# Nanobody substitutions against a Eubacteriales cupin domain-containing protein

The target, a cupin domain-containing protein from Eubacteriales: MIKKQEELKVTVTEKAKGGEGVFVNEHVLVGDEFFGKGRLYAKCKLAPGHSVGNHTHTGEMEVCYFLSGEGTVECDGVETKVKAGDVNLVNPGENHAVINTGNEDLVYMALILYA

The starting nanobody, numbered sequentially along the chain: QVQLVESGGGLVQPGGSLRLSCAASGFTFSSYQMNWYRQVPGQGLEWVTSILPSGTAVYADSVKGRFTVSRDNPKSTVSLQMNSLKPEDTGVYYCMALYLDGDEEEHWGQGTQVTVSS

Structure prediction before any mutation:
Amino acid sequence: MIKKQEELKVTVTEKAKGGEGVFVNEHVLVGDEFFGKGRLYAKCKLAPGHSVGNHTHTGEMEVCYFLSGEGTVECDGVETKVKAGDVNLVNPGENHAVINTGNEDLVYMALILYA
Amino acid sequence: QVQLVESGGGLVQPGGSLRLSCAASGFTFSSYQMNWYRQVPGQGLEWVTSILPSGTAVYADSVKGRFTVSRDNPKSTVSLQMNSLKPEDTGVYYCMALYLDGDEEEHWGQGTQVTVSS
Repeated sequence: MIKKQEELKVTVTEKAKGGEGVFVNEHVLVGDEFFGKGRLYAKCKLAPGHSVGNHTHTGEMEVCYFLSGEGTVECDGVETKVKAGDVNLVNPGENHAVINTGNEDLVYMALILYA
Repeated sequence: QVQLVESGGGLVQPGGSLRLSCAASGFTFSSYQMNWYRQVPGQGLEWVTSILPSGTAVYADSVKGRFTVSRDNPKSTVSLQMNSLKPEDTGVYYCMALYLDGDEEEHWGQGTQVTVSS
């Protein structure tokens, strides 16, 4: 089975997790395609100044694999710059925010698996 | 029962304009994200634009600057103003209502044909 990029489901969230602006997800997997093992595998996009607010993952992990743009990941009040090729791994019980602090779209793959 | 009915399609010359409308019934329209997709000849469905309950809109790169989506929550309608139309905009345009909180619900209309040809 091949899913063409233009046929992928798109979801749009305003002020995701208490962040700023708009969070756009292009979903690679949906519904039963996770086999009950996860809930998110998507290409995510944040315009400059947009963010996903700080939140904690409970009973699950998240990987954010950055593809383009520049941004900042915040965890426990500590900000770390990220760029293409960098990975934010969030273990169960950990928190993070993802902020586009650059001048172009921040694009990354997000994967959430259940622990 | 949920219904989404698209209208406003037709034949237009390149560079022309059309306005599509989608009338919704059978659900709480103001709580749903509304979407336009199109079926391009020889391809699958392509996402065109989304508009949130708040009125915030997001566009595919291929239509940004040419298309404008709007919603009228009291009238349960979503509209798509299409300007500077190109032959590659030809296709069947579908309205889709999406509920994002809890279990996802998708409702699709029957589509309206847009043909851009000289």

All structures and outcomes here are computed predictions, not experimental measurements.

## T56I

T56I moves predicted binding upward. The starting nanobody has no reliable placement on the target, whereas this variant docks with CDR2 Ile56 against target Glu14 and Val22. Replacing a hydroxyl with more hydrocarbon plausibly suits the valine and the aliphatic stem of the glutamate. This variant becomes the reference.

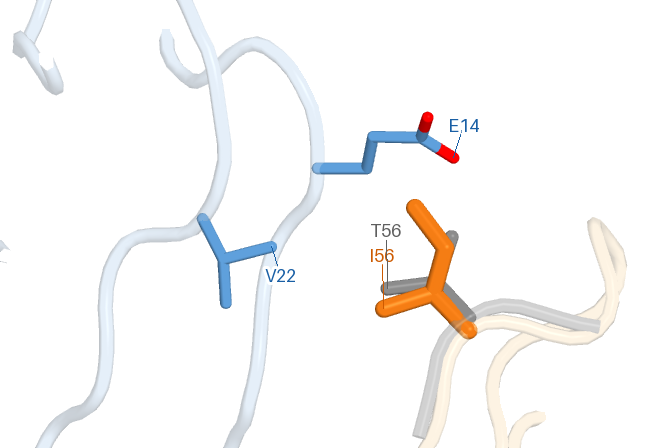
T56I beside target Glu14 and Val22, with the old side chain gray, the new one orange and target residues blue. These views use one predicted model apiece and draw its polar contacts as dashes; the text counts only contacts that most of the models share.

## L100T

L100T improves predicted target engagement over the reference. In CDR3, Leu100 rests against target Thr11, while Thr100 has no lasting contact. Framework Asp61 gains a salt bridge to target Lys45. Meanwhile, binder Glu104 and Glu106 lose theirs to target Lys9, and binder Trp47 loses a backbone hydrogen bond to target Glu6. The benefit may come from this redistribution of contacts. L100T is kept.

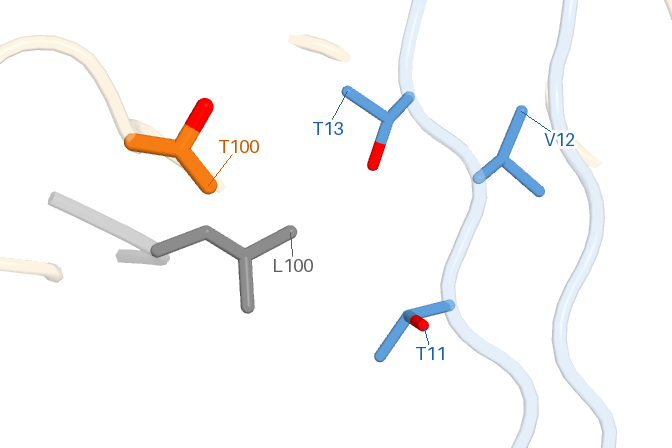
L100T with target Thr11, Val12 and Thr13.

## P53V and E104N

With P53V and E104N, the binder is expected to bind less avidly. Neither CDR2 position 53 nor CDR3 position 104 touches the target consistently, before or after, so contacts do not explain the drop. The pair is dropped.

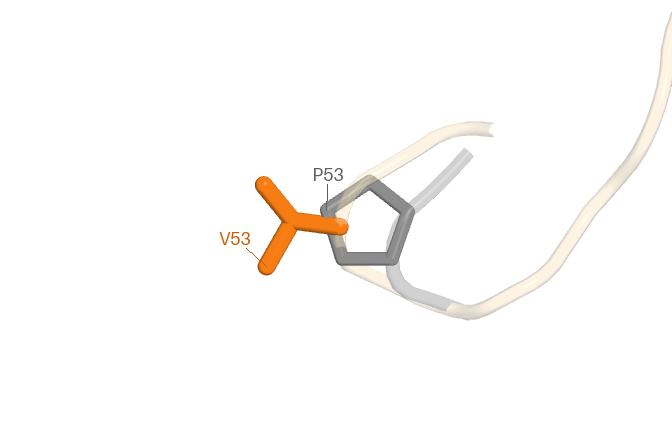
P53V, with no target residue near enough to draw.

## S54G

For S54G, predicted binding heads sharply downward. CDR2 Ser54 hydrogen-bonds to target Glu14, and with glycine the complex cannot be placed reliably. The missing hydroxyl is a likely cause, although glycine may also loosen the loop. Ser54 stays.

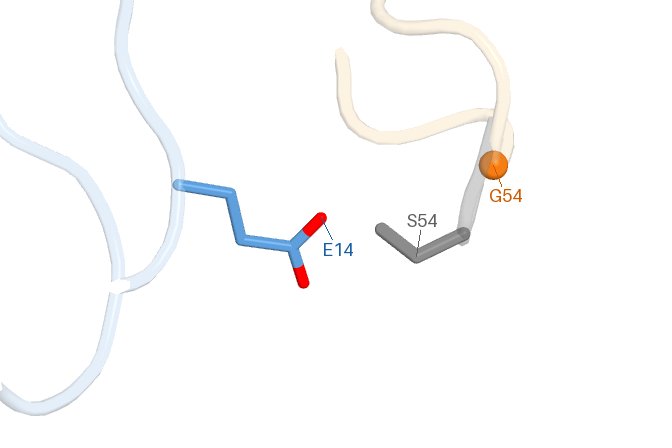
S54G next to target Glu14.

## D101P

D101P reduces modelled engagement relative to the reference. Neither aspartate nor proline at this CDR3 position makes a persistent target contact. Proline restricts the backbone, but the contacts offer no explanation, and the reference stands.

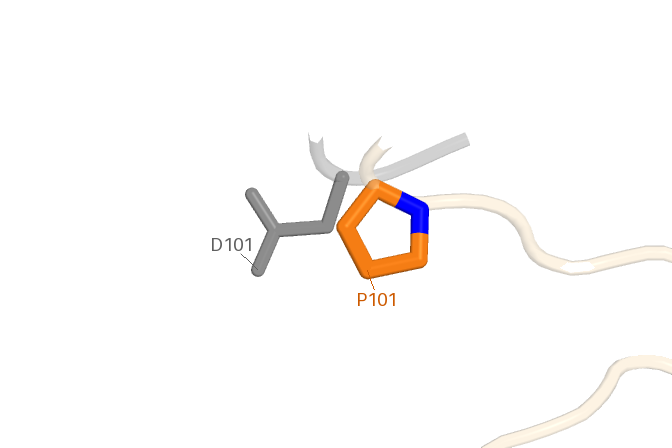
D101P, with no target residue within drawing range.

## Q33K and V58A

With Q33K and V58A, the binder is predicted to bind far less avidly. In the reference, CDR1 Gln33 grazes target Val12 and CDR2 Val58 sits against it. The variant has no dependable docking. A charge near that hydrophobic residue or reduced cover from alanine could be responsible, and neither substitution is kept.

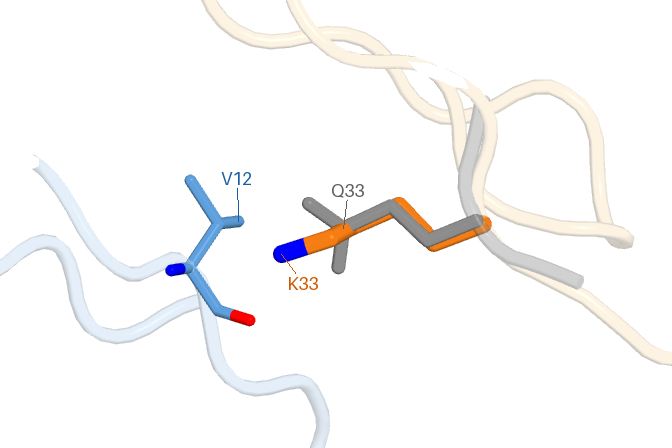
Q33K near target Val12, with the variant laid onto the earlier design's pose.

## L52M, S54G and I56S

The predicted direction for L52M, S54G and I56S is steeply down. These CDR2 positions normally supply Leu52 against target Val12, Glu14 and Val22, the Ser54 hydrogen bond, and Ile56 against target Val22. No trustworthy pose remains, and all three are discarded. S54G alone already does this, so we learn little about the other two.

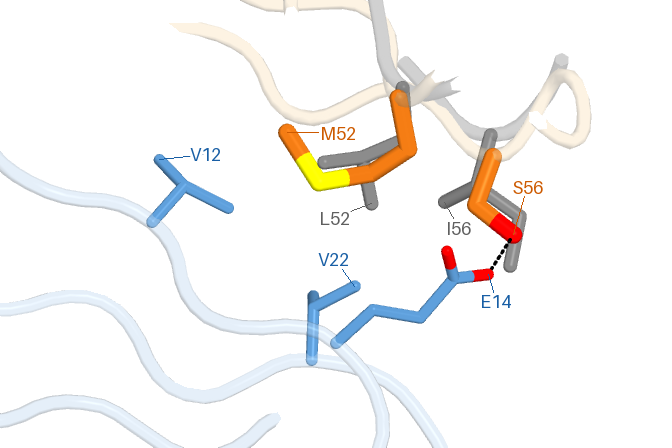
L52M and I56S with target Val12, Glu14 and Val22.

## L52F and S54A

L52F with S54A leaves predicted engagement far below the reference, which stands. The binding mode becomes uncertain. Phenylalanine may crowd the space leucine fills among target Val12, Glu14 and Val22, while alanine cannot replace serine's hydrogen bond to target Glu14.

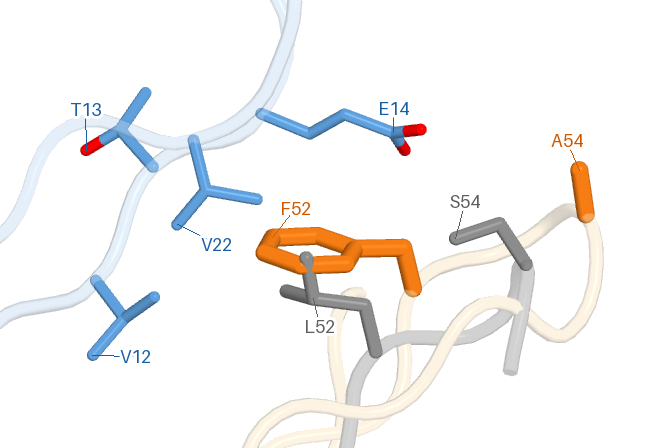
L52F and S54A with target Val12, Thr13, Glu14 and Val22.

## S54L

With S54L, the model suggests a much less avid binder, again without a settled pose. Both removing the side chain and making it large and hydrophobic cost heavily. What glycine and leucine share is the lack of a hydroxyl for target Glu14, which supports keeping Ser54.

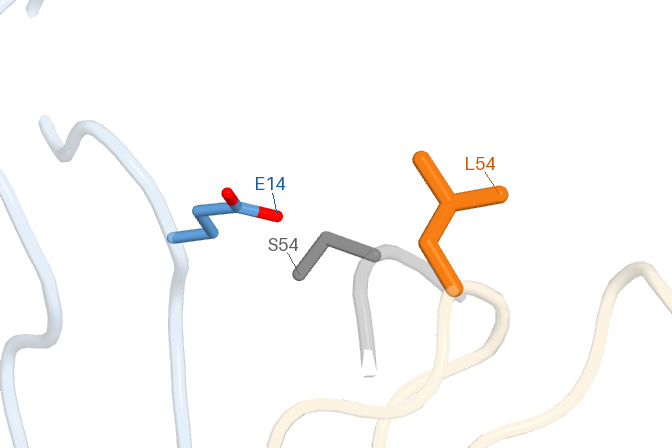
S54L beside target Glu14.

## L52R and V58Y

L52R and V58Y send predicted binding sharply lower. Binder Leu52 and Val58 both contact target Val12 in the reference, and the variant has no convincing placement. Arginine could in principle pair with target Glu14, but two larger side chains may not fit here. Neither is retained.

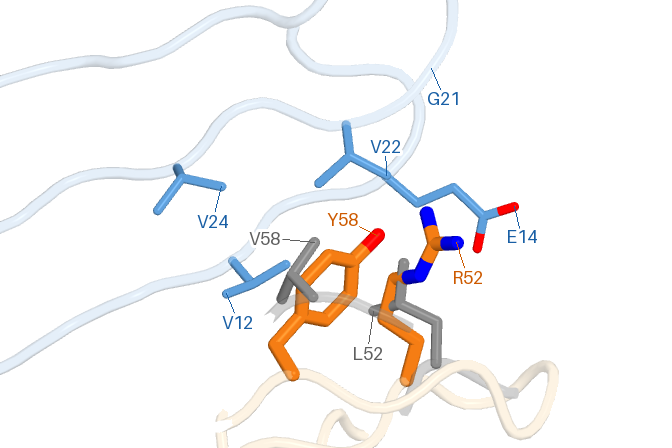
L52R and V58Y with target Val12, Glu14, Gly21, Val22 and Val24.

## L52T and P53V

L52T with P53V greatly improves predicted engagement. Binder Thr52 gives up leucine's contacts with target Val12 and Val22, but still lies against target Glu14 and now hydrogen-bonds to it. Binder Val53 brushes that glutamate, which proline did not steadily reach. Binder Gln33 and Ser50 now settle against target Val12.

A smaller, polar residue at 52 may let its neighbors close in while adding a partner for the carboxylate. That is an inference, because neither substitution is tested alone. Both enter the reference.

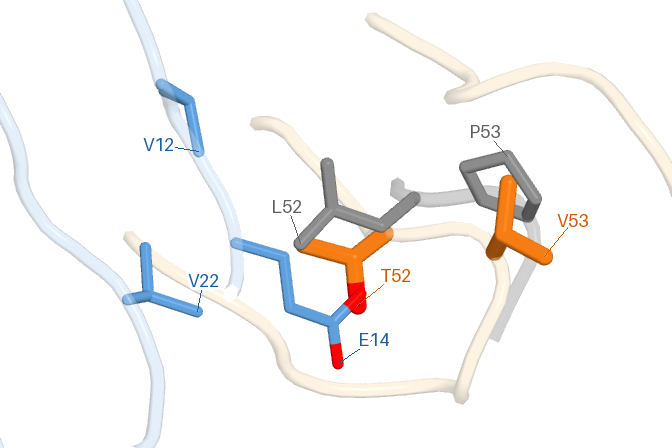
L52T and P53V with target Val12, Glu14 and Val22.

## Y99R, D101P and D103Y

With Y99R, D101P and D103Y in CDR3, the binder is expected to bind more avidly. Positions 99 and 101 have no stable target contact before or after. Neither does Asp103, but Tyr103 lies against target Thr13 and hydrogen-bonds to the backbone of target Glu14.

Tyrosine offers both a broad surface and hydrogen bonding, making it the most visible explanation, though its effect is not isolated. All three carry forward, including D101P, which was unfavorable alone in an earlier reference.

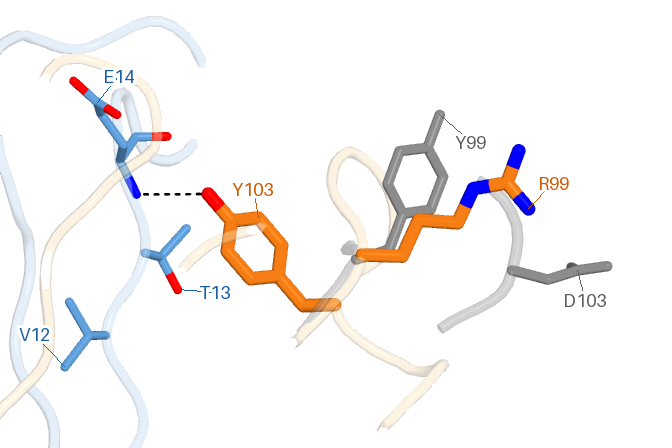
D103Y and Y99R with target Val12, Thr13 and Glu14, with the old binder laid onto the new pose.

## V53N, S54K and V58D

For V53N, S54K and V58D, predicted binding points steeply downward, and no reliable pose emerges. Binder Val53 only skims target Glu14, but Ser54 hydrogen-bonds to it and Val58 covers target Val12 and Val24. Lysine's opposite charge to the glutamate does not rescue this combination, and aspartate would be costly to bury against valines. The reference is unchanged.

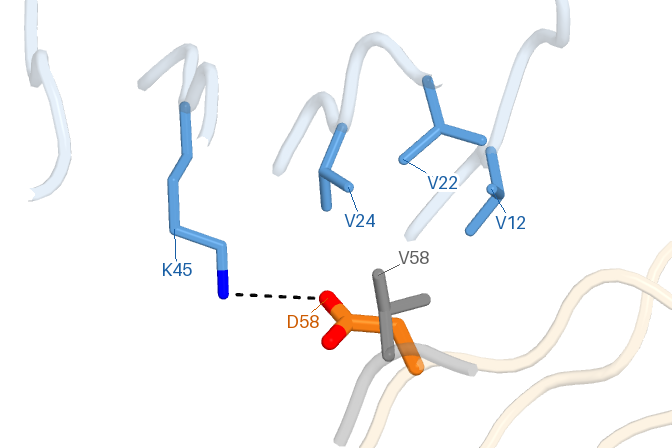
V58D with target Val12, Val22, Val24 and Lys45.

## V53L and V58I

V53L with V58I strongly reduces modelled engagement. Locally little changes: Leu53 still skims target Glu14, and Ile58 still meets target Val12 and Val24. Elsewhere, binder Ser50 leaves target Val12, Tyr103 leaves target Thr13, and the Asp61 salt bridge to target Lys45 disappears.

The binder gains backbone hydrogen bonds from Trp47 to target Glu6 and Ser54 to target Glu14, plus a Thr52 contact with target Val12. These apparently do not compensate. The added bulk may disturb a close fit, and the pair is dropped.

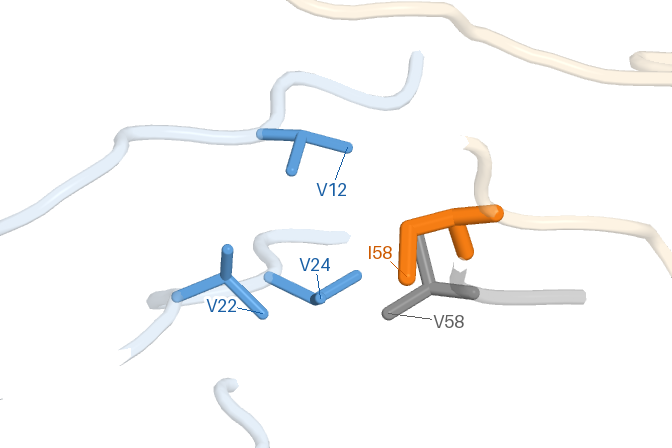
V58I with target Val12, Val22 and Val24.

## T52P

With T52P, the binder is predicted to bind much less avidly. Pro52 contacts target Val12 and Glu14 but cannot make threonine's hydrogen bond to the glutamate. Also lost are binder Tyr103's hydrogen bond, Ser50's contact with target Val12 and Asp61's salt bridge.

The same Trp47 and Ser54 backbone bonds appear, and binder Leu98 reaches target Lys9. The missing hydroxyl and proline's backbone constraint could both matter, so this result does not single out the hydrogen bond. Thr52 stays.

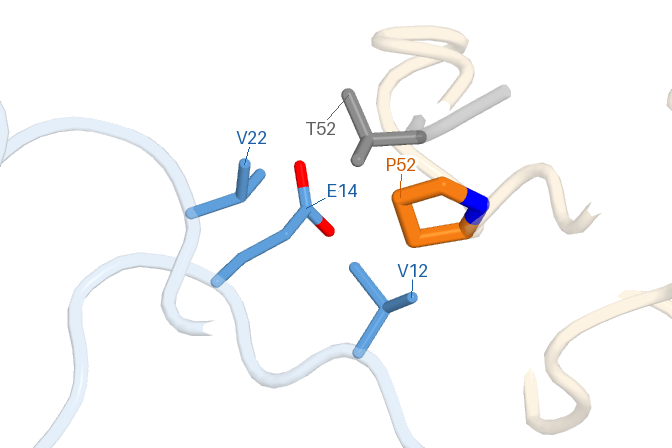
T52P with target Val12, Glu14 and Val22.

## S50R and V58I

S50R and V58I take predicted binding far down, leaving the docking unresolved. Binder Ser50 and Val58 both sit against target Val12, where a long, charged arginine probably fits poorly. However, V58I appears in another unfavorable pair, so arginine cannot take all the blame. Both are discarded.

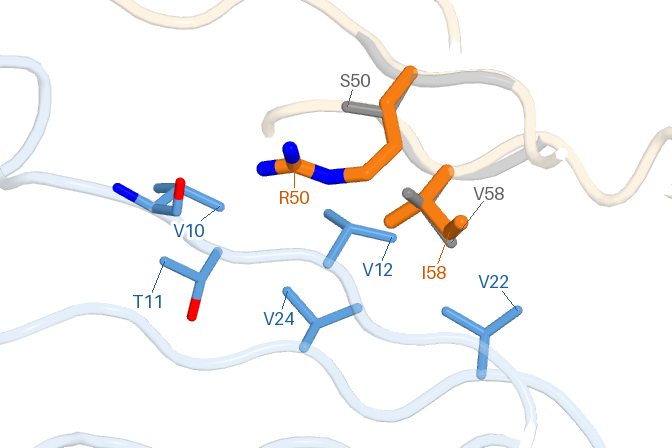
V58I and S50R with target Val10, Thr11, Val12, Val22 and Val24, with the variant laid onto the earlier design's pose.

## S50L and V58Y

S50L with V58Y leaves predicted engagement much poorer than the reference, which stands. Both side chains keep their old contacts and reach further, Leu50 to target Val10 and Tyr58 to target Val22, but the binder shifts. Its Thr52 gains target Val12, Ile56 gains target Glu14, and Trp47 bonds to the target Glu6 backbone.

Binder Gln33 loses target Val12, and the Asp61 salt bridge breaks, although binder Lys64 also escapes the like charge of target Lys45. Extra hydrophobic contact seems to come at the expense of overall fit.

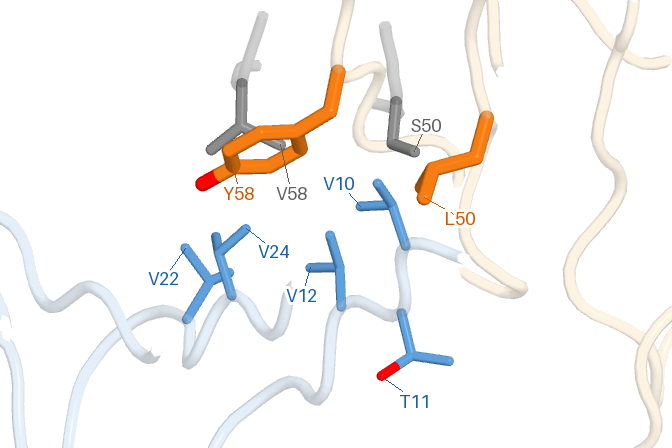
V58Y and S50L with target Val10, Thr11, Val12, Val22 and Val24.

## Q33R

With Q33R, expected avidity falls a long way. Binder Gln33 rests against target Val12, and with arginine no credible pose is found. Together with the earlier lysine-containing variant, this suggests that a long, positive side chain is unwelcome here. Gln33 stays.

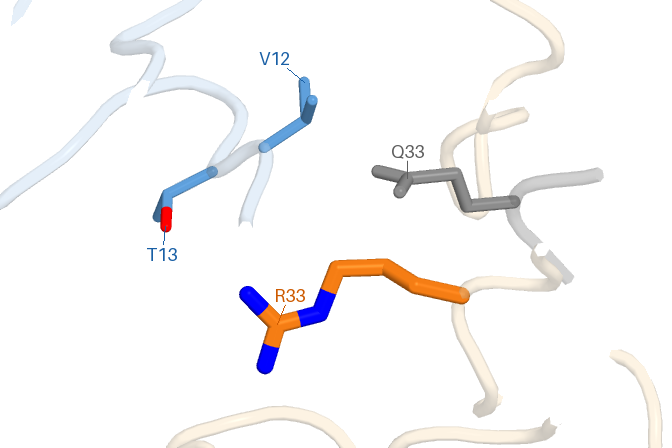
Q33R near target Val12 and Thr13.

## The final design and what the target favors

The best design carries L52T, P53V, T56I, Y99R, L100T, D101P and D103Y. It is predicted to bind far better than the start, with a confidently modelled interface.

Final sequence: QVQLVESGGGLVQPGGSLRLSCAASGFTFSSYQMNWYRQVPGQGLEWVTSITVSGIAVYADSVKGRFTVSRDNPKSTVSLQMNSLKPEDTGVYYCMALRTPGYEEEHWGQGTQVTVSS

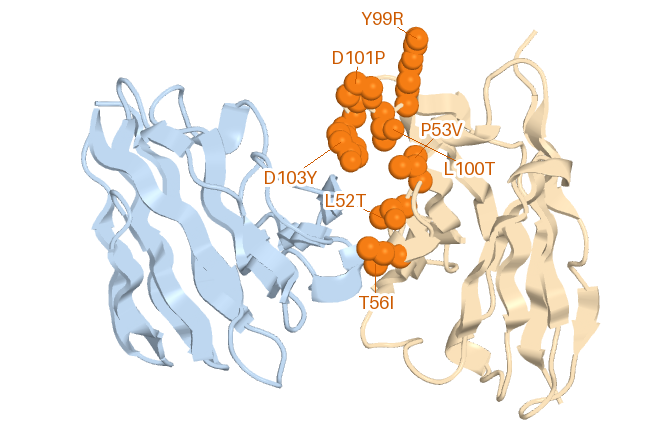
The final complex, with the target pale blue, the binder pale orange and side chains that differ from the start as orange spheres.

The predictions favor close, modestly sized cover over the target's strand valines. Binder Gln33, Trp47, Ser50 and Val58 surround target Val12, with Trp47 also reaching Val10 and Val58 reaching Val24. A hydrophobic isoleucine at binder position 56 suits target Val22.

Around target Glu14, they favor small hydroxyl side chains, binder Thr52 and Ser54. Binder Tyr103 adds a bond to that glutamate's backbone and aromatic contact with target Thr13.

The framework contributes too: Gly44 makes a backbone hydrogen bond to target Glu7, Glu46 leans on target Glu6, and Asp61 pairs with target Lys45 despite nearby binder Lys64. That salt bridge is lost in several much poorer variants, so it may mark the preferred pose.

The predictions argue against losing Ser54, proline at 52 and arginine at 33. Extra bulk at 50 or 58, or a smaller or charged residue at 58, also looks unfavorable, though that evidence comes only from combined substitutions.